Engineer: The surface this minibinder covers is a mostly helical patch on an OsmC family protein, with small hydrophobic side chains among tyrosines and arginines.

The target is: MTGSTPQTVSTNHTDSMDVHHLEVVHVERDAYTVNVRGHRLQVDQPVEAGGTDTAPTPTELFAASLATCVAFYAGRYLHRHNLPRAGLRVRTEFTMATDRPARVASLRLLIVPPPELPEQRRAALLAVASRCTVHNTLHEPPEIDIELEP

The starting binder is: NNYTMEERVRMLKREVAARKARGGGPSAEERRLVRIVQAYLKKHYHFTDAELAKLNPEQLADVAETLLANQ

Predicted starting complex, target first:
């Protein structure tokens, strides 16, 4: 279960683990489709980068994965306390590094809670949402193994 | 006895409820459980002291319970 243990000697695979799958398939130019559990997402690039601007970029999806995870944790907090989720938003800004390697350099997320959130619950909501799964993954990054299939 | 963190959070909630029922300040047991839960959140979720300072004991238990319930 813990894929980042030091005793893992270059192998990250075991047939007995709970493994999740998705597949990315080329469509045309810089456009791709992601298939996961029967759901479909599209990925592209802006025209100035050589794409067709039909869908978000990989880095935009990276930022969106964090933002939606924050929203999910905030929403679950609201639900556990019998508060509506209507009006919940997460505004997100991100920047790219100006040095090498190319990477996302910063992410800033602003939670806009529903109006029904009592003042005394704001700190706890923020604390919970600030430790969502995607956030935790960035703080304890997974082992990454990229190979070519024979 | 070797209590899980989930059990310690439940114990903290009980101590807070008892304090609210009797009035007065936190018991020695409540203060001990606060320190234990704070240390856990710092170690495993990387909360800062500044973030934790914004949470009273009831809110602390609430945050810990919520995060422990999420996988």
């Amino acid at each position: 279960m813990t894929g980042s243990t030091p005793q893992t000697v270059s192998t990250n695979h075991t047939d007995s683990m709970d493994v999740h799958h998705l597949e990315v398939v080329h469509v045309e130019r810089d456009a791709y489709t992601v298939n996961v559990r029967g759901h479909r997402l599209q990925v592209d690039q802006p025209v100035e980068a050589g794409g067709t601007d039909t869908a978000p970029t990989p880095t935009e999806l990276f930022a969106a994965s964090l933002a939606t995870c924050v929203a999910f944790y905030a929403g679950r907090y609201l639900h556990r306390h019998n508060l509506p989720r209507a009006g919940l938003r997460v505004r997100t800004e991100f920047t790219m590094a100006t040095d090498r390697p190319a990477r996302v350099a910063s992410l800033r997320l602003l939670i806009v809670p529903p109006p029904e959130l009592p003042e005394q619950r704001r700190a706890a909501l923020l604390a919970v949402a600030s430790r969502c799964t995607v956030h935790n993954t960035l703080h304890e990054p997974p082992e990454i193994d990229i190979e070519l299939e024979p | 006895n070797n209590y899980t963190m989930e059990e310690r959070v439940r114990m903290l909630k009980r101590e807070v409820a008892a304090r609210k029922a009797r009035g007065g300040g936190p018991s020695a047991e409540e203060r001990r459980l606060v320190r234990i839960v704070q240390a856990y959140l710092k170690k495993h979720y990387h909360f800062t002291d500044a973030e934790l300072a914004k949470l009273n004991p009831e809110q602390l238990a609430d945050v810990a319970e919520t995060l422990l319930a999420n996988q």

Analyst: Binder helix 4 lies across target Y73, A124, A127 and V128, while binder Y45, H46, F47 and E51 gather around target R131. Every structure and binding effect here comes from computation rather than experiment. Residues we name up to 71 are the binder's, and higher ones are the target's. Each design faces the incumbent, the best so far.

Engineer: Evaluate E51D with L67Q. E51 forms a salt bridge with target R131, and L67 rests against Y73, V128 and R131.

Analyst: This probably underperforms the incumbent, and no reliable bound arrangement emerges. A polar amide may suit leucine's hydrophobic site poorly, though the two mutations aren't separated.

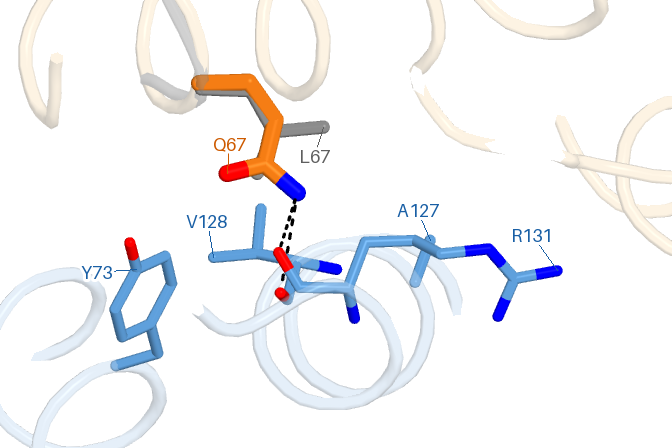
L67Q beside target Y73, A127, V128 and R131, with the old side chain gray, the new one orange and target residues blue. These views use one predicted model apiece and draw its polar contacts as dashes; the text follows the consensus of the predictions, so the two can differ.

Engineer: K54 only grazes target A123. Does K54N disrupt association?

Analyst: No, predicted association is about the same. Asparagine grazes A123 too, so this lysine seems to contribute little.

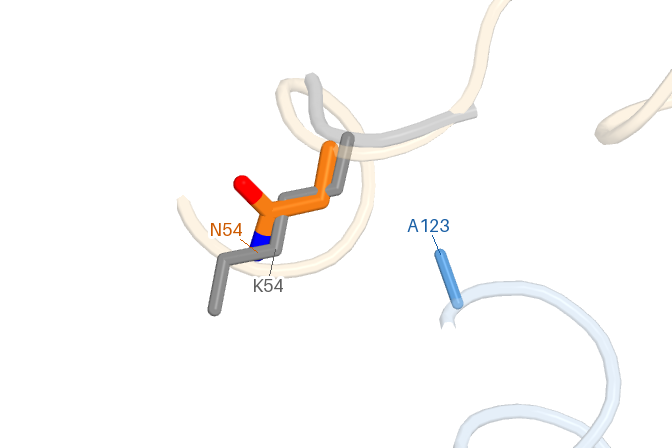
K54N beside target A123.

Engineer: Loop residue T48 just brushes target R131. Is the binder improved by T48I?

Analyst: It appears not; modelled binding hardly changes. Isoleucine finds no lasting contact, so its hydrophobic surface presumably goes unused.

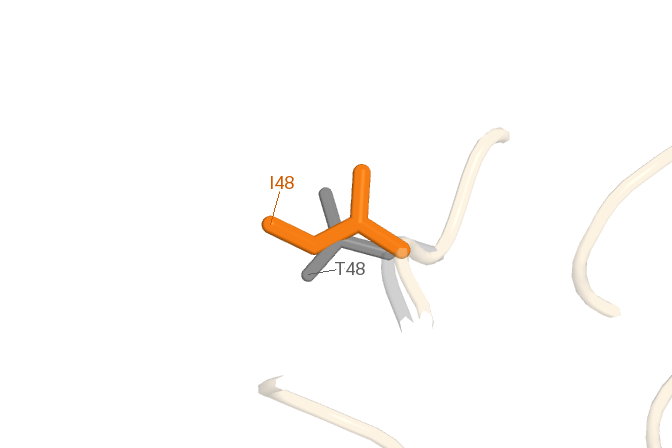
T48I, with the old binder laid onto the new pose and no target residue close enough to draw.

Engineer: E65 pairs with target R80. True or false: E65F strengthens binding.

Analyst: False; predicted binding is essentially unchanged. The ring lies against R80, and that packing may compensate for the lost salt bridge.

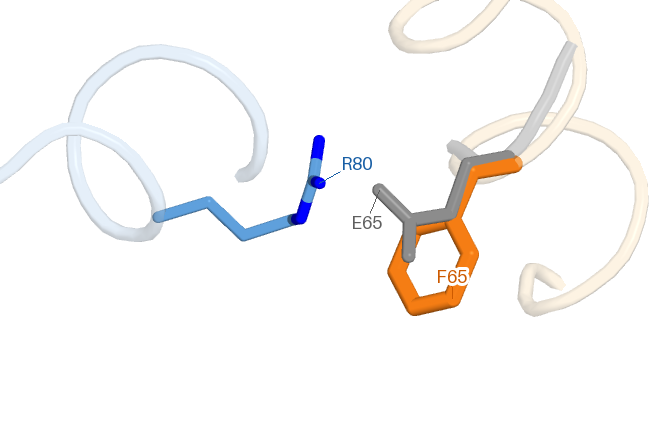
E65F beside target R80.

Engineer: Do H44R, F47P, E65I and L67F together hurt binding? H44 skims target E140, F47 covers A127 and R131, E65 pairs with R80, and L67 meets Y73, V128 and R131.

Analyst: Yes, they are predicted to hurt, and the binder's placement becomes uncertain. Proline could distort the loop, or phenylalanine crowd position 67, but no single cause is isolated.

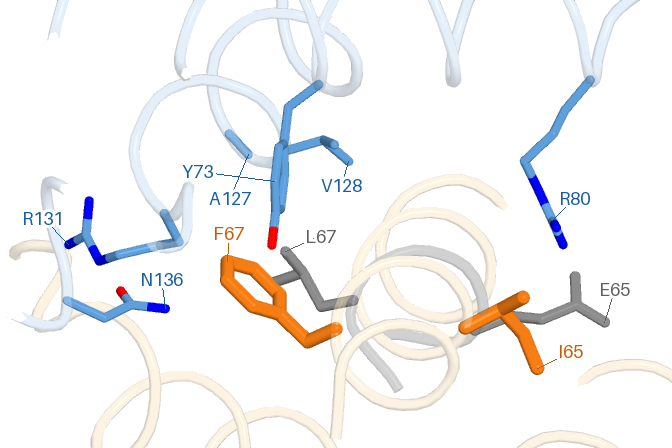
L67F and E65I laid onto the earlier design's pose, near target Y73, R80, V128 and R131.

Engineer: Evaluate K54E, D62G, A69S and N70D. K54 and A69 graze target A123 and R80, respectively. D62 hydrogen-bonds to Y77 and H81 and pairs with R121, while N70 touches Y73 and hydrogen-bonds to R76.

Analyst: The design probably underperforms the incumbent, with no dependable pose. D62G is a plausible contributor, since glycine removes a well-connected carboxylate and tends to destabilize helices.

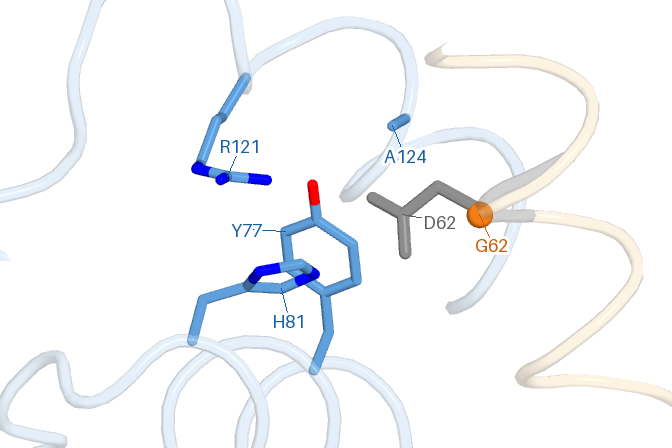
D62G laid onto the earlier design's pose, near target Y77, H81, R121 and A124.

Engineer: F47 covers target A127, L67 covers Y73 and V128, and both touch R131. Does F47W with L67A disrupt association?

Analyst: Yes, association is predicted to suffer, and the new contacts are unresolved. Alanine may leave a hollow that a larger ring elsewhere cannot fill.

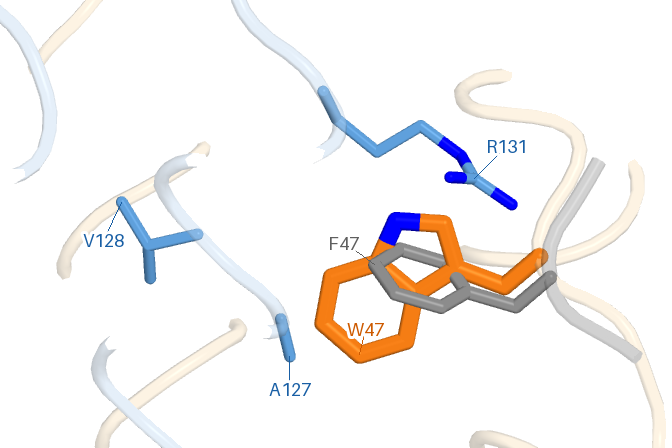
F47W beside target A127, V128 and R131.

Engineer: Is the binder improved by E51Q, L55Y, D62S and V63F? E51 and D62 pair with target R131 and R121, L55 touches A123, and V63 sits on A124, A127 and V128.

Analyst: It appears not; computed binding worsens, without a convincing pose. Losing both charges could be responsible, as could forcing rings into space fitted to smaller side chains.

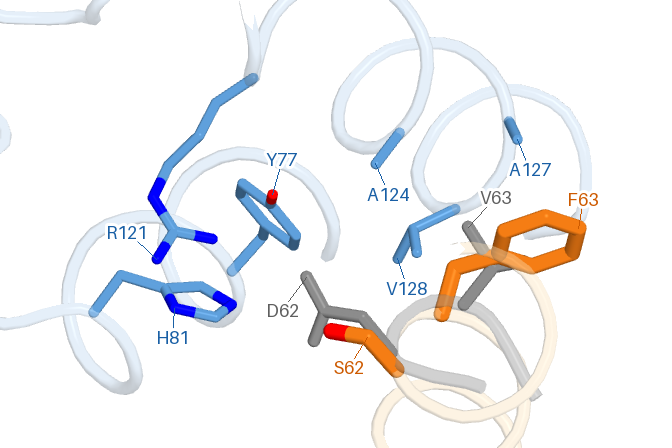
D62S and V63F beside target Y77, H81, R121, A124, A127 and V128.

Engineer: V63 occupies that alanine and valine patch, and N70 meets target Y73 and R76. True or false: V63I with N70Y strengthens binding.

Analyst: False; binding is expected to weaken, and the placement is unreliable. Both mutations add bulk, so either might keep helix 4 from seating.

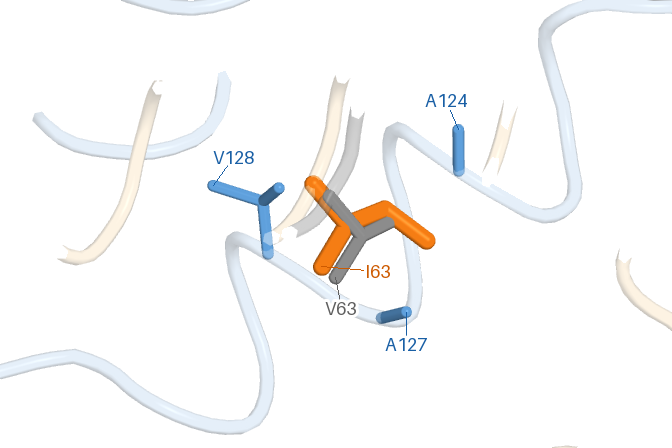
V63I beside target A124, A127 and V128.

Engineer: Does Q59G with N70D hurt binding? Q59 hydrogen-bonds to the backbone of target Q120, and N70 to R76 while touching Y73.

Analyst: No, modelled binding is essentially unchanged. G59 merely brushes A124, which binder L55 now contacts. D70 keeps the Y73 packing, hydrogen-bonds to it and forms a salt bridge with R76. Gains and losses may cancel.

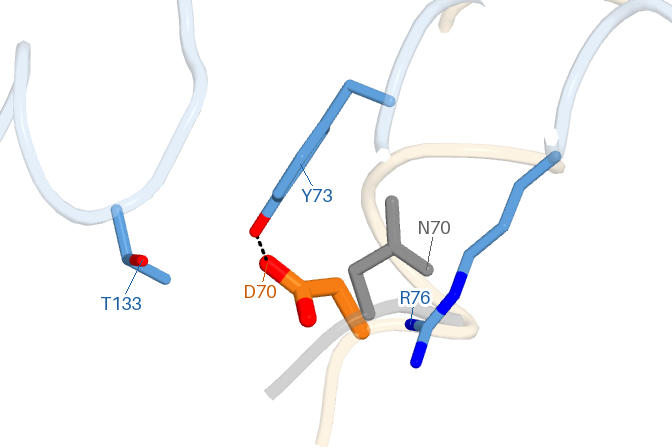
N70D beside target Y73, R76 and T133.

Engineer: Evaluate F47Q alone, replacing the ring that lies on target A127 and R131.

Analyst: It probably underperforms the incumbent, and no trustworthy pose remains. This isolates position 47, suggesting that alanine's methyl group and arginine's long side chain favor a hydrophobic ring over a flexible amide.

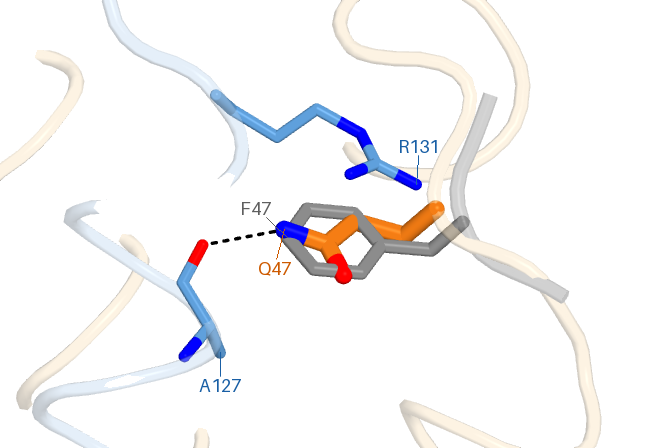
F47Q beside target A127 and R131.

Engineer: Does E65M with L67E disrupt association? E65 pairs with target R80, and L67 nestles against Y73, V128 and R131.

Analyst: Yes, disruption is predicted, with no clear bound geometry. Since E65F gives up the same salt bridge harmlessly, the likelier cost is burying a charge at 67.

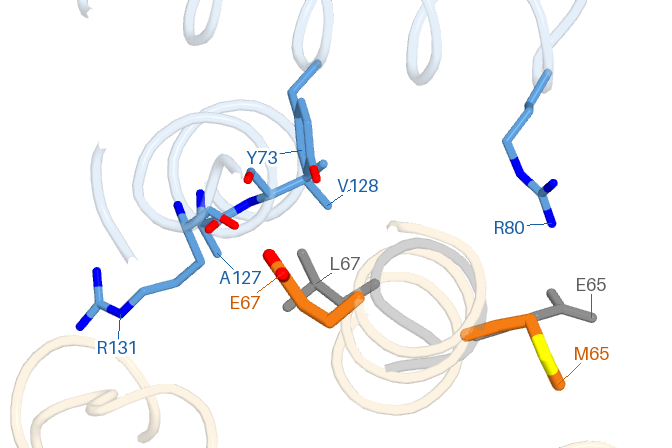
L67E and E65M laid onto the earlier design's pose, near target Y73, R80, V128 and R131.

Engineer: A50 has no stable target contact, and E51 pairs with target R131. Is the binder improved by A50E with E51D?

Analyst: It appears not; the prediction barely moves. E50 finds no partner, and the shorter D51 still reaches R131. That points toward L67Q as the problem in the first design.

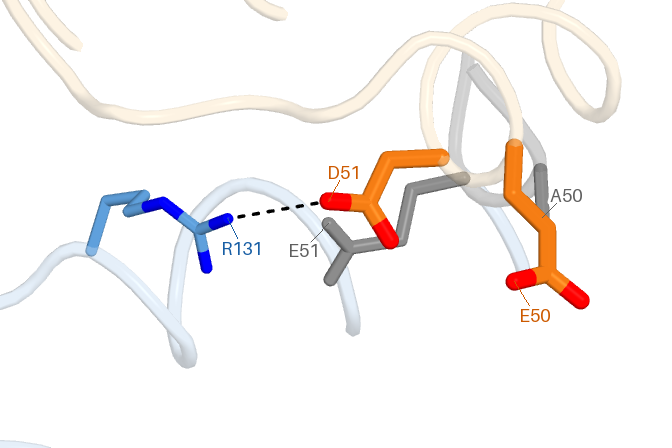
E51D and A50E with target R131.

Engineer: T66 leans on target R80 and V128. True or false: T66Q strengthens binding.

Analyst: True, predicted binding improves, and this becomes the incumbent. Q66 packs against R76, Y77, R80 and V128, hydrogen-bonds to R80 and Y73's backbone, and bonds to R76 through its own backbone. Its longer reach and polar tip likely explain the gain. Binder L55 and Q59 also settle onto A124, although D62 loses its links to Y77 and R121.

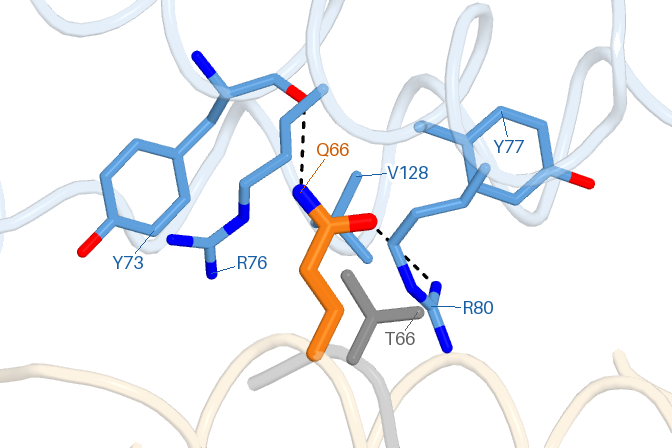
T66Q beside target Y73, R76, Y77, R80 and V128.

Engineer: With Q66 kept, does Q59H with N70M hurt binding? Q59 meets target A124 and Q120's backbone, while N70 now only skims R76.

Analyst: No, the pair is predicted to help, and both carry forward. H59 keeps the backbone hydrogen bond and lies against Q120, R121 and A124. M70 spreads over F72, Y73 and R76. Binder D62 regains R121 and packs against H81, giving up polar bonds to R80 and H81, and Q66 loses its R80 hydrogen bond. Broader packing at both ends of the helix may be the reason, but neither mutation earns separate credit.

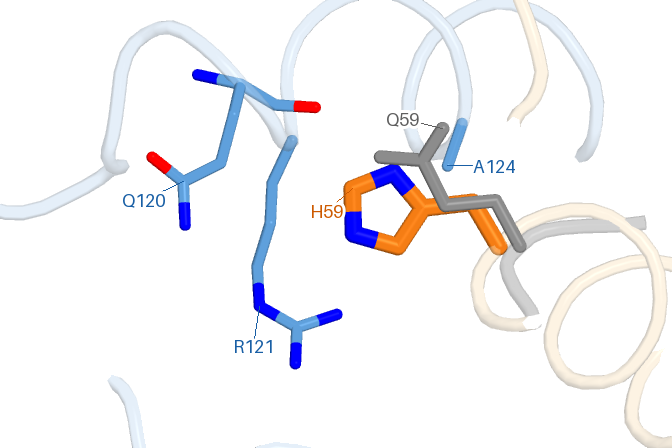
Q59H beside target Q120, R121 and A124.

Engineer: Evaluate H59L, E65K, A69Q and M70S. H59 and M70 hold the contacts you just described, E65 pairs with target R80, and A69 grazes it.

Analyst: This probably underperforms the incumbent. L59 retains only A124, S70 only Y73, and Q69 has no steady partner. K65 puts positive charge beside R80. Binder Q66 recovers its R80 bond, but D62 and L67 lose packing against H81 and Y73, respectively. Thinner packing and repulsion could both contribute.

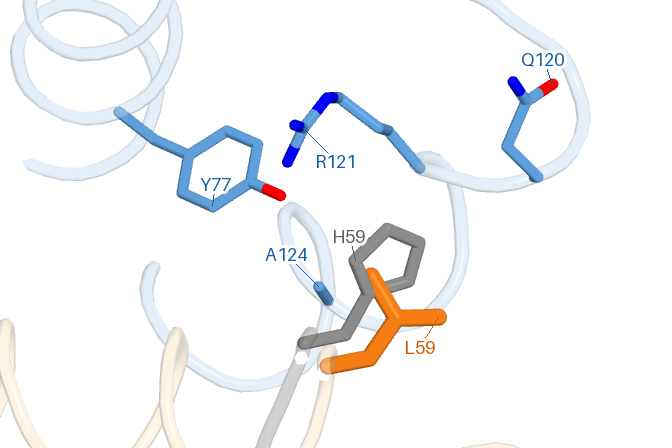
H59L beside target Y77, Q120, R121 and A124.

Engineer: E51 pairs with target R131, and E58 has no lasting contact. Does E51D with E58R disrupt association?

Analyst: Yes, predicted association is far worse. D51 keeps the salt bridge and R58 makes no steady contact, so the contacts don't explain it. With E51D tolerated earlier, one possibility is that E58R's charge reversal suits this arginine-rich surface poorly.

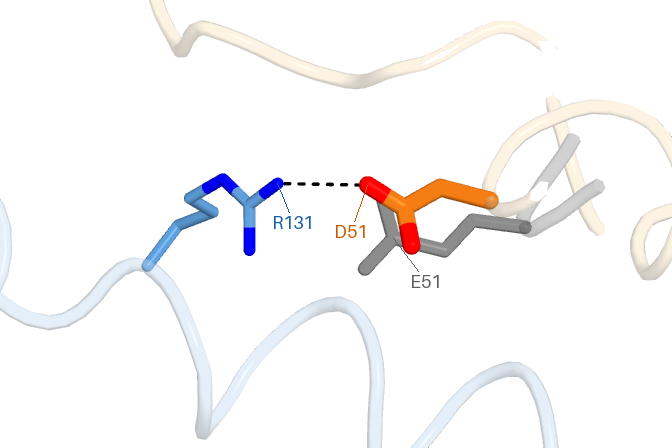
E51D beside target R131.

Engineer: Is the binder improved by F47L, L55Y, D62H and Q71K? F47 covers target A127 and R131, L55 covers A123 and A124, D62 meets H81 and R121, and Q71 has no regular partner.

Analyst: It appears not; computed binding worsens greatly, leaving no credible pose. Losing the ring at 47, crowding 55 and removing the acid at 62 are all possible causes.

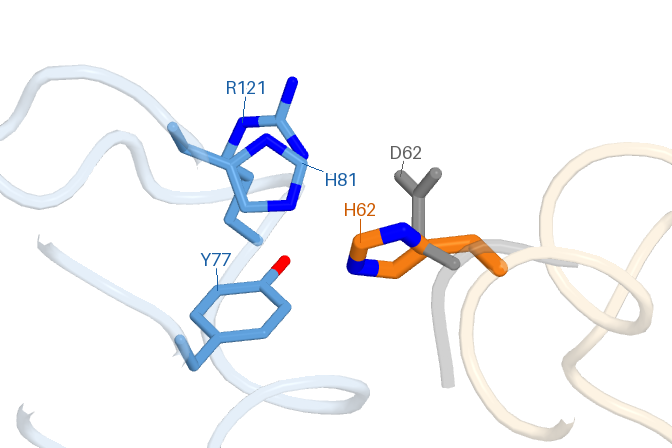
D62H beside target Y77, H81 and R121.

Engineer: True or false: N1S, Y45W, E65D and L68I strengthen binding. Y45 packs against target R131 and bonds to it through the backbone, E65 pairs with R80, and N1 and L68 lack steady contacts.

Analyst: True, modelled binding improves, and all four are kept. W45 and D65 preserve their predecessors' contacts, while S1 and I68 gain none. A broader ring against R131 might help, but the contacts leave the cause open.

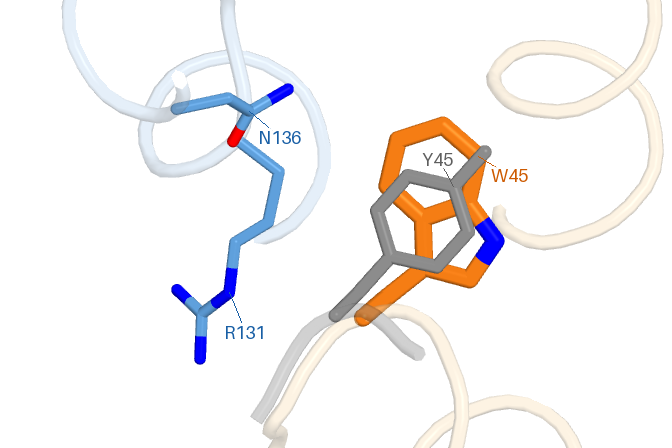
Y45W beside target R131 and N136.

Engineer: Which design is best overall?

Analyst: That one, which carries N1S, Y45W, Q59H, E65D, T66Q, L68I and N70M. It is predicted to bind far better than the start, with a confidently modelled interface.

Its sequence is: SNYTMEERVRMLKREVAARKARGGGPSAEERRLVRIVQAYLKKHWHFTDAELAKLNPEHLADVADQLIAMQ

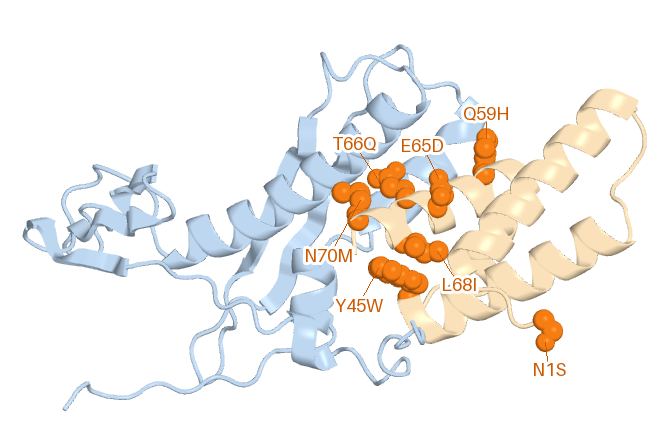
The final complex, with the target pale blue, the binder pale orange and side chains that differ from the start as orange spheres.

Engineer: What does this target want from a binder?

Analyst: The predictions favor a hydrophobic center of binder F47, L55, V63 and L67 over target A123, A124, A127 and V128. Around it, acids at 51, 62 and 65 meet R131, R121 and R80, though 65 also accepts phenylalanine. W45 and H46 hold R131 through backbone hydrogen bonds, and H46 also bonds to E140.

The clearest single gain is glutamine at 66, long enough to pack broadly and reach the target's backbone. Histidine at 59 and methionine at 70 are favored as a pair. The predictions argue against glutamine at 47 and, less directly because the mutations come in groups, against replacing L67, enlarging V63, removing the acid at 62 or adding positive charge to helix 4.